Reading a minibinder's interface with V/A-type ATPase subunit F

The target is subunit F of a V/A-type H+-transporting ATPase from Clostridia: MKIYCISDNIDTNVGLRLVGINGKVIHSREEVIAEINRVKDDPEIGILLITRKLAELVPELVDELKLSAGLPLILEIPDRHVDPDQDQEYITNYVQESIGIKL

The starting design is a 78-residue minibinder: MSKEEKERKKKRLLRRERRRKALQEIRKSLEDVIEKFEKIMKKEGFSKDKIDYNKYIFGYIYKQLMEQIEFQEKLLNQ

The predicted pose of the binder on its target:
């Protein structure tokens, strides 16, 4: 089972690739639609990661995937510059409490 | 219950079990990434700022995954 990433920026793509999460850097609504459809047809992909900026280009497809009973699960990557410091602390505490990993 | 209804119910149950197993595999894959990414990024010479950014990204992705798994499991149990 694989994780695939669609990103609007190179930094996200490079970081994820280091840990074995392949992906593509794209920028247009048409590219996002094409990649989502390709991912939906790949039975080895269980998680689709998408940056929030790209998700905003295709809100109808994101909503459809979130409500779908099938795979892939679509998960959004947050924009660091829009999130407050309290959100970061909440998220790291959530992971610590769930699986015991201090972030 | 008719023969066709029994077969439809059996197919639905099989698909639900495959999804439950796939969700468990996905969870384990993401947890493995979370445990390892910081060491790998430090070894590759990434700055503290980029490492901290990825901590937040993976934490947020993990939270979303748990929420999606809980949602899907509620649907399977109803």
């Amino acid at each position: 089972m694989k994780i695939y990433c669609i990103s609007d920026n190179i930094d996200t793509n490079v970081g994820l690739r280091l840990v074995g999460i392949n992906g593509k850097v794209i920028h247009s609504r048409e590219e996002v639609i094409a990649e989502i459809n390709r991912v939906k047809d790949d039975p080895e992909i269980g998680i689709l990661l998408i940056t929030r900026k790209l998700a905003e280009l295709v809100p109808e497809l994101v909503d459809e995937l979130k409500l779908s009973a099938g795979l892939p699960l679509i998960l959004e990557i947050p924009d660091r510059h829009v999130d407050p410091d309290q959100d970061q602390e909440y998220i790291t505490n959530y992971v610590q409490e769930s699986i015991g990993i201090k972030l | 219950m008719s023969k066709e209804e029994k077969e439809r119910k059996k197919k639905r149950l099989l698909r639900r079990e495959r999804r439950r197993k796939a969700l468990q595999e996905i969870r384990k894959s993401l947890e493995d990434v979370i445990e390892k990414f910081e060491k790998i990024m430090k070894k590759e010479g990434f700055s503290k700022d980029k490492i901290d950014y990825n901590k937040y990204i993976f934490g947020y992705i993990y939270k979303q995954l748990m929420e999606q798994i809980e949602f899907q499991e509620k649907l399977l149990n109803q």

The binder lays two helices across a largely hydrophobic site. The target's strands form the floor, with Ile47, Leu49, Leu75 and Ile77. Around it lie the helix carrying Leu16, Leu18 and Val19, the Arg80 loop, and a final helix and tail ending at Leu103. All structures and outcomes here are computed predictions, with nothing measured in the lab. Each variant is made from the best design so far, the baseline, and compared with it.

We begin with Glu25Asn, in the binder's first helix, where the glutamate only grazes target Met1. With this mutation, the binder is predicted to hold the target less firmly, so the starting design remains the baseline. The variant cannot be placed reliably, leaving no contacts to explain the loss. Asparagine is a poorer helix former than glutamate, which may matter.

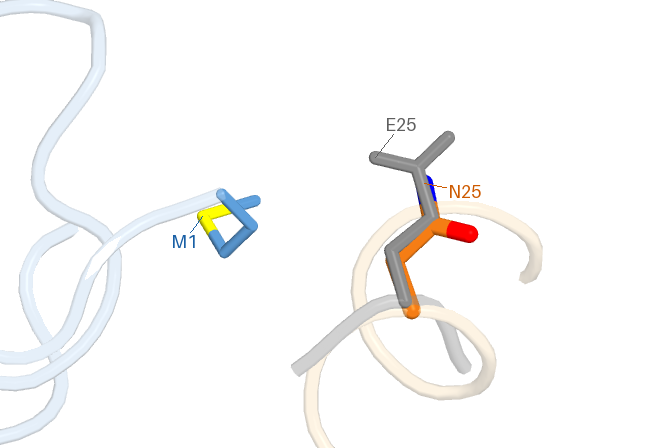
Glu25Asn beside target Met1, with the old side chain in gray, the new one in orange and the target in blue. Each close-up shows one of several predicted models, with close polar atoms joined by dashes; the description keeps to bonds found in a majority of the models.

Ile61Ala shortens a side chain in the second helix that rests on target Leu49. Under this variant, interaction with the target is expected to be strongly favoured, and it becomes the baseline. Ala61 only brushes target Leu49, Leu75 and Ile77. Elsewhere, binder Ile26, Leu30 and Tyr53 gain packing against target Leu71, Ile3 and Thr12 respectively, while binder Leu23 leaves target Leu73. The isoleucine was probably too bulky to let the helices settle against the strands.

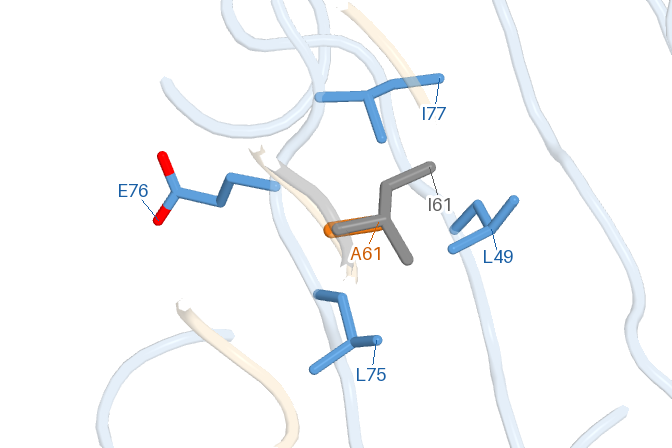
Ile61Ala facing target Leu49, Leu75, Glu76 and Ile77.

Asn54Ile replaces a second-helix residue in glancing contact with target Gly15 and Leu16. The variant is predicted to bind about as tightly as the baseline and is not kept. Ile54 sits against target Leu16, and binder Ser29 gains a hydrogen bond to the target's Met1 backbone, but binder Gln68 comes off target Leu73. The gains and the loss may simply cancel.

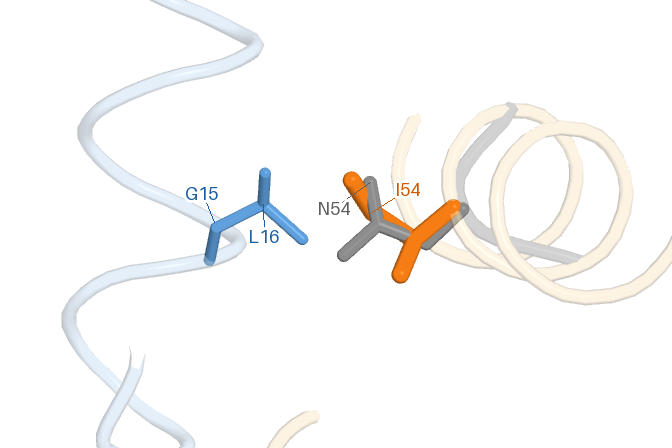
Asn54Ile next to target Gly15 and Leu16.

Asp49Glu lengthens the acid near the start of the second helix that forms a salt bridge with target Arg80. The modelled complex suggests essentially no change in binding, and Asp49 stays. The glutamate keeps only a faint contact with that arginine, so the bridge seems to contribute little, as is common when water competes for the charges.

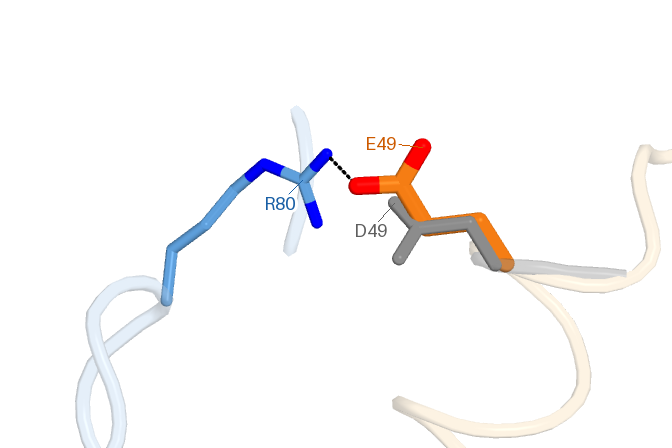
Asp49Glu alongside target Arg80.

Lys55Met alters a second-helix lysine that lies against the target's last residue, Leu103, and hydrogen-bonds to its backbone. The predicted interaction is severely undermined, and the mutation is dropped. No dependable bound arrangement emerges. Methionine has a similar reach but no charge or hydrogen-bond donor, suggesting that the lysine's polar tip helps secure the target's tail.

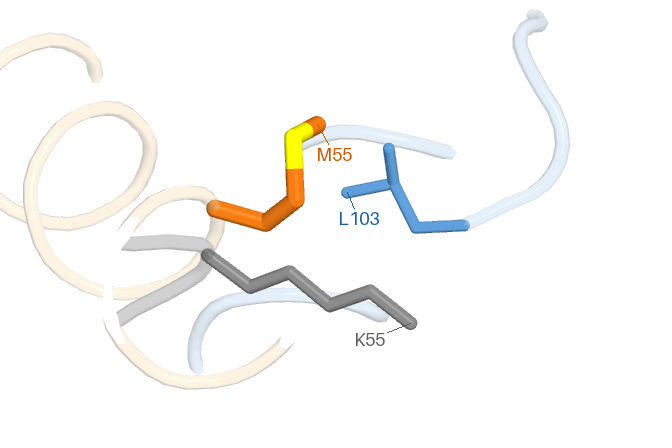
Lys55Met near target Leu103.

Further along that helix comes Gln68Leu. The glutamine leans on target Leu73 and makes a hydrogen bond to the backbone of target Ile74. With leucine there, the binder is predicted to hold the target far less firmly, so Gln68 stays. The variant's placement is uncertain, but leucine cannot make that bond and might leave a polar group on the target's strand covered without a partner.

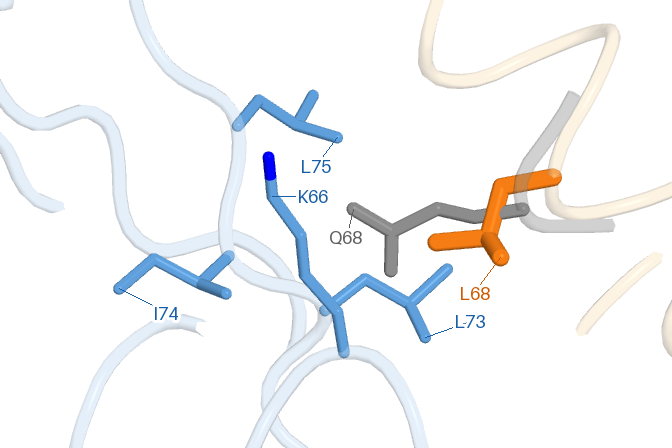
Gln68Leu superimposed on the baseline pose, with target Lys66, Leu73, Ile74 and Leu75.

Lys55His returns to the lysine that both packs against and hydrogen-bonds to target Leu103. Under this variant, interaction is expected to be disfavoured, and the baseline stands. His55 preserves the packing but loses the bond. The surroundings shift too: binder Glu38 replaces Phe37 against target Leu103, and binder Glu44 and Phe46 lose target Leu18 and Val14 respectively. Together with the methionine result, this suggests that filling the space is no substitute for lysine's long, charged donor.

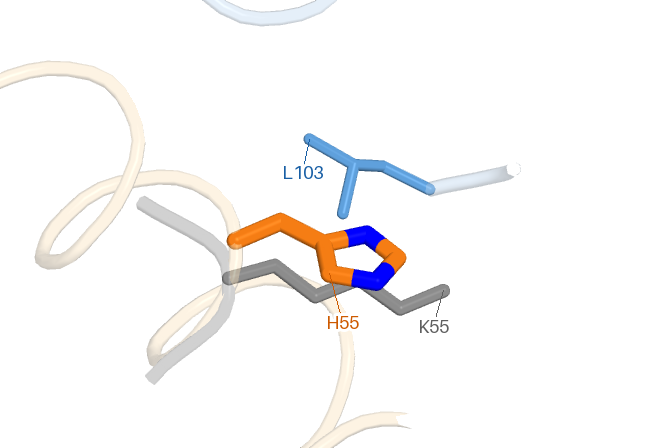
Lys55His beside target Leu103.

Ala22Ser + Glu35Met + Leu65Glu involves both helices. In the first, Ala22 skims target Met1 and Leu71 and Glu35 lies on target Ile101; in the second, Leu65 packs against target Ile47 and Leu75. The variant is predicted to bind far less tightly than the baseline and is set aside. It has no trustworthy pose. Putting a carboxylate on the hydrophobic floor at binder position 65 is a plausible cause, though none of these mutations is isolated.

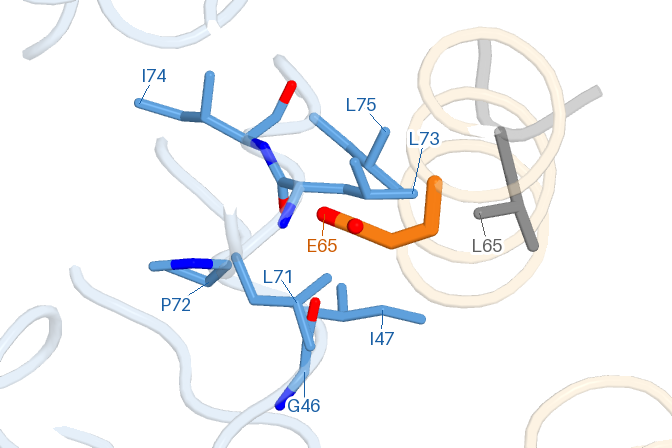
Leu65Glu superimposed on the baseline pose, among target residues including Ile47, Leu73 and Leu75.

Gln72Phe, late in the second helix, replaces a glutamine that hydrogen-bonds to the target's Ser68 backbone and touches its Ala69 and Leu73. The modelled complex suggests looser binding, so Gln72 is retained. The ring finds no consistent partner, and binder Tyr60 loses its hydrogen bond to target Arg52 and its packing on Glu76, although some packing appears elsewhere. The backbone of the target's Ser68 loop seems better served by an amide than by an aromatic ring.

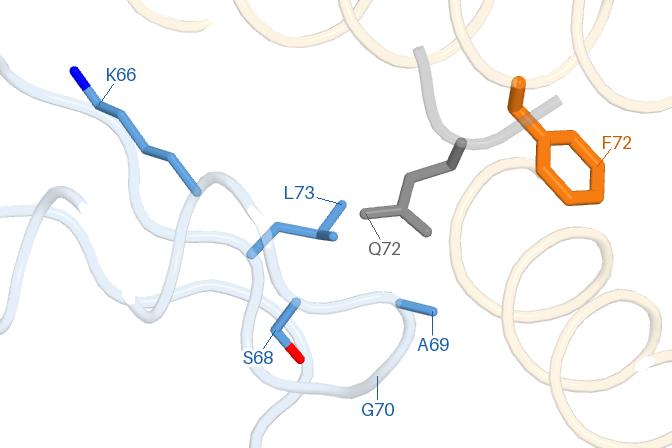
Gln72Phe with target Lys66, Ser68, Ala69, Gly70 and Leu73.

Next is Phe37Leu + Gln64Asn + Phe71Met. Phe37, in the first helix, rests on target Leu103. In the second, Gln64 lies across target Leu75 and Glu76, bonding to the latter's backbone, and Phe71 covers target Leu67. These mutations greatly undermine the computed interaction, and none is kept. Asn64 retains the hydrogen bond without the packing, while Leu37 and Met71 merely graze target Val19 and Lys66 respectively. Thinner packing at several points probably adds up, but the blame cannot be apportioned.

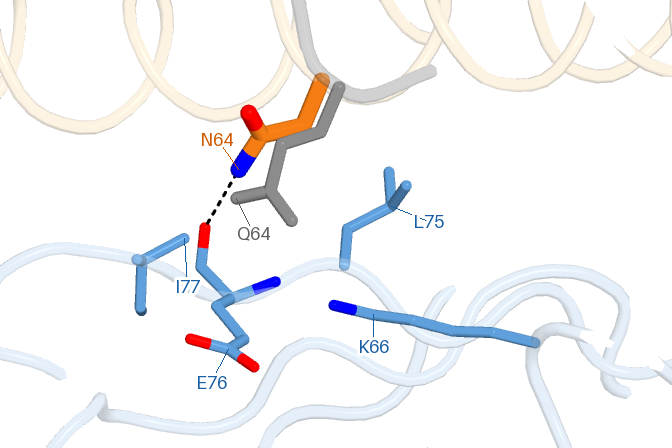
Gln64Asn beside target Lys66, Leu75, Glu76 and Ile77.

Phe58Tyr + Ala61His + Phe71Gln lies wholly in the second helix. Phe58 nestles against target Leu16 and Ile21, Ala61 sits lightly over the target's strands, and Phe71 meets target Leu67. With these mutations, the binder is predicted to hold the target much less firmly, and the baseline is unchanged. No reliable complex is obtained. Crowding by His61 would fit the earlier gain from alanine, though a hydroxyl at binder position 58, in hydrophobic surroundings, could also be costly.

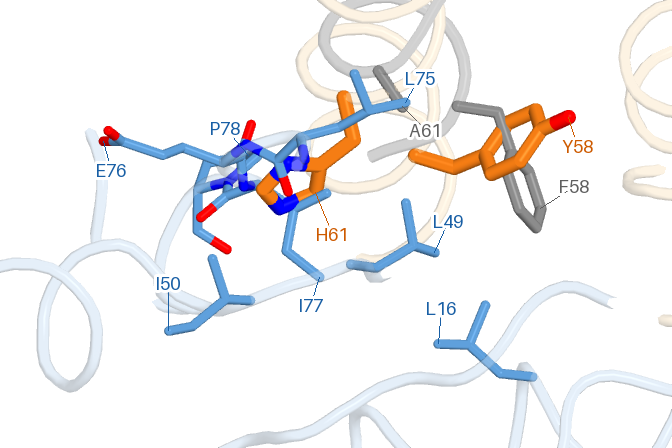
Phe58Tyr + Ala61His superimposed on the baseline pose, with target residues including Leu16, Leu49, Leu75 and Ile77.

Met41Phe + Phe46Val + Tyr62Phe spans both helices and the connecting loop. Met41 brushes target Gly15 and Leu18, the loop's Phe46 covers target Val14 and Leu18, and Tyr62 sits among target Tyr94, Val95, Ser98 and Ile99. Interaction is expected to be strongly disfavoured, and the variant is discarded. Its pose is too uncertain to tell whether the cause is added bulk, the lost ring or the missing hydroxyl.

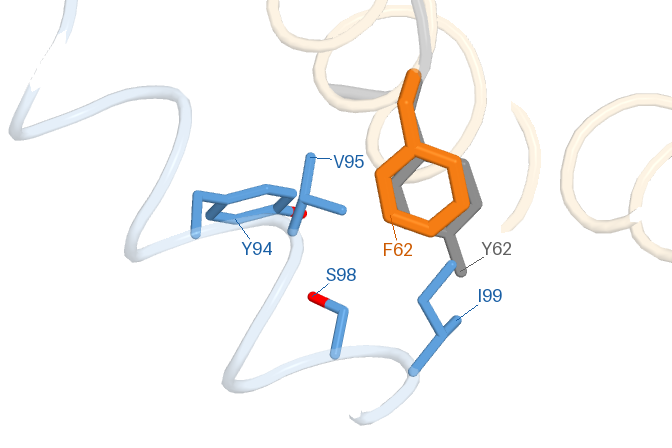
Tyr62Phe among target Tyr94, Val95, Ser98 and Ile99.

Ala22Glu extends the first-helix alanine that scarcely reaches target Met1 and Leu71. This variant is predicted to bind more tightly than the baseline and takes its place. Glu22 packs against both residues, and binder Ile26 picks up target Leu73, although binder Lys63, Gln68 and Gln72 each give up some packing. The glutamate's methylenes probably bridge a gap that a short side chain cannot, while its charge may stay solvated.

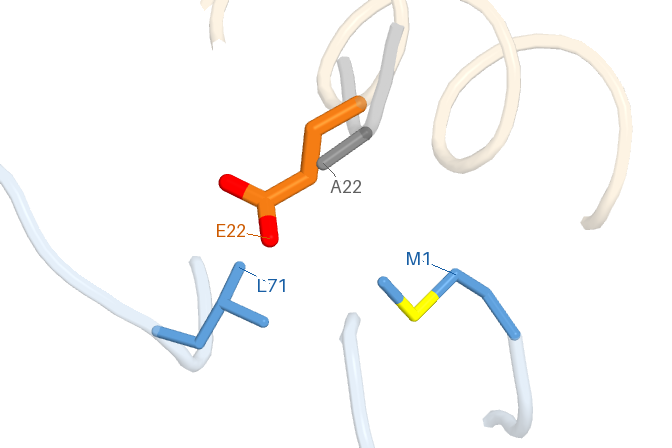
Ala22Glu next to target Met1 and Leu71.

Phe71Glu puts an acid in place of the second-helix ring lying on target Leu67. The predicted interaction is essentially undisturbed, and Phe71 stays. Glu71 makes no persistent contact, and binder Ile26 and Tyr62 lose target Met1 and Ser98 respectively. The ring appears dispensable, hinting that the earlier combinations involving this position suffered mainly from their other mutations.

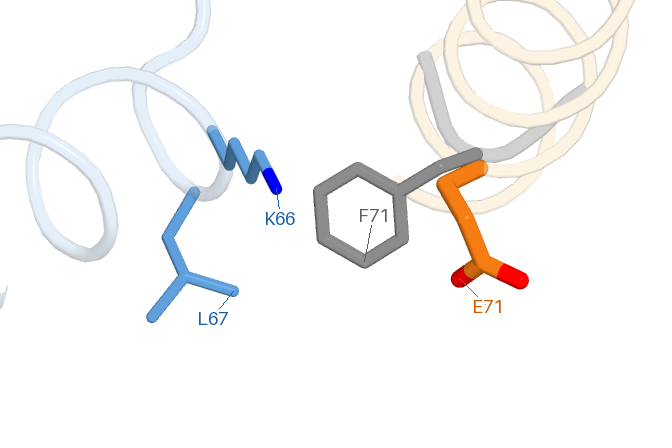
Phe71Glu near target Lys66 and Leu67.

Tyr53Phe removes the hydroxyl from a second-helix tyrosine that hydrogen-bonds to target Thr12 and packs against both it and Arg80. The modelled complex suggests about the same binding, so the baseline keeps its tyrosine. Phe53 lies against target Asp79 and Arg80, and packing along this loop may make up for leaving the threonine.

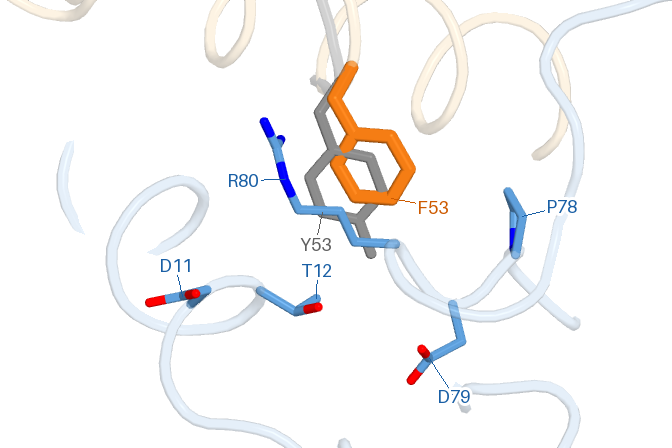
Tyr53Phe with target Asp11, Thr12, Pro78, Asp79 and Arg80.

Phe46Tyr + Tyr53Phe + Lys63Val combines that mutation with changes to the loop phenylalanine on target Val14 and Leu18 and the second-helix lysine on target Tyr90 and Tyr94. Together they reinforce the predicted interaction, and all three are carried forward. Tyr46 keeps target Leu18, Phe53 meets target Arg80 and His81, and Val63 adds target Ile91 to the two tyrosines. Binder Tyr56 also gains target Ile91, amid other gains and losses. A compact hydrophobic valine plausibly suits this face of the target's helix. Tyr53Phe alone was neutral, but the benefit cannot be assigned to any single mutation.

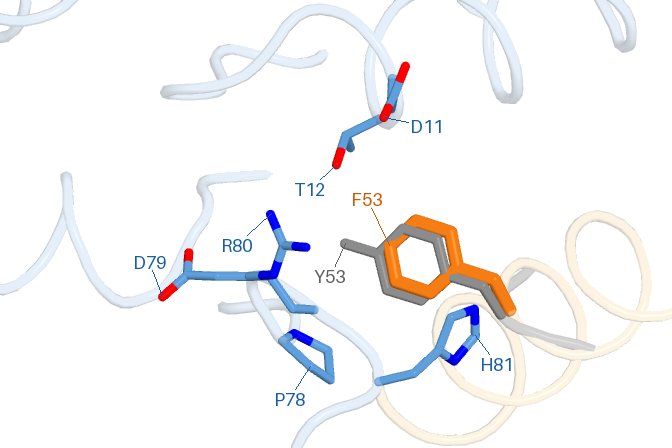
Tyr53Phe in the combined variant, with target residues including Thr12, Arg80 and His81.

The best design overall carries Ala22Glu + Phe46Tyr + Tyr53Phe + Ile61Ala + Lys63Val. It has a confidently modelled interface and is predicted to bind far better than the start.

Its sequence is: MSKEEKERKKKRLLRRERRRKELQEIRKSLEDVIEKFEKIMKKEGYSKDKIDFNKYIFGYAYVQLMEQIEFQEKLLNQ

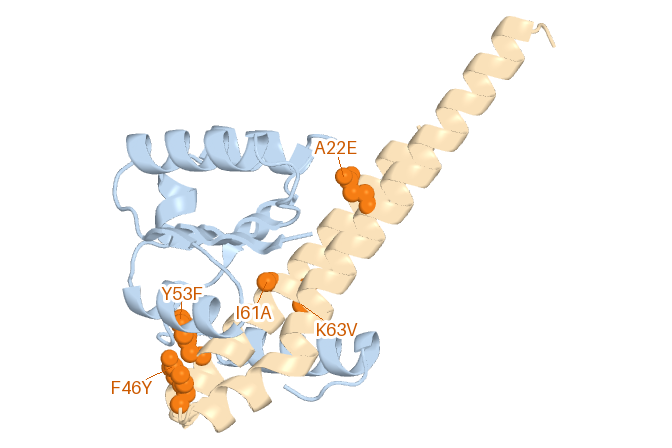
The whole final complex, with the target in pale blue, the binder in pale orange and the side chains that differ from the start as orange spheres.

Against this target, the predictions favour a closely fitting hydrophobic second helix. That means a small residue at binder position 61, flanked by Ile57, Phe58, Tyr60 and Leu65, with Tyr62 and Val63 facing the target's final helix. The binder's first helix extends the packing through Ile26, Ile34 and Phe37, and benefits from glutamate's reach at position 22.

They also favour long polar side chains within reach of the target's backbone: binder Lys55, Gln68 and Gln72, and less certainly Gln64. Only Gln64 and Gln72 retain their backbone hydrogen bonds in the final model, so those bonds may not be the whole explanation. Binder positions 49, 53, 54 and 71 tolerate the single substitutions tried. The things to avoid are bulk at 61, hydrophobic replacements at 55, 68 or 72, histidine at 55, asparagine at 25 and, on the weaker evidence of a combined variant, a charge at 65 against the hydrophobic floor.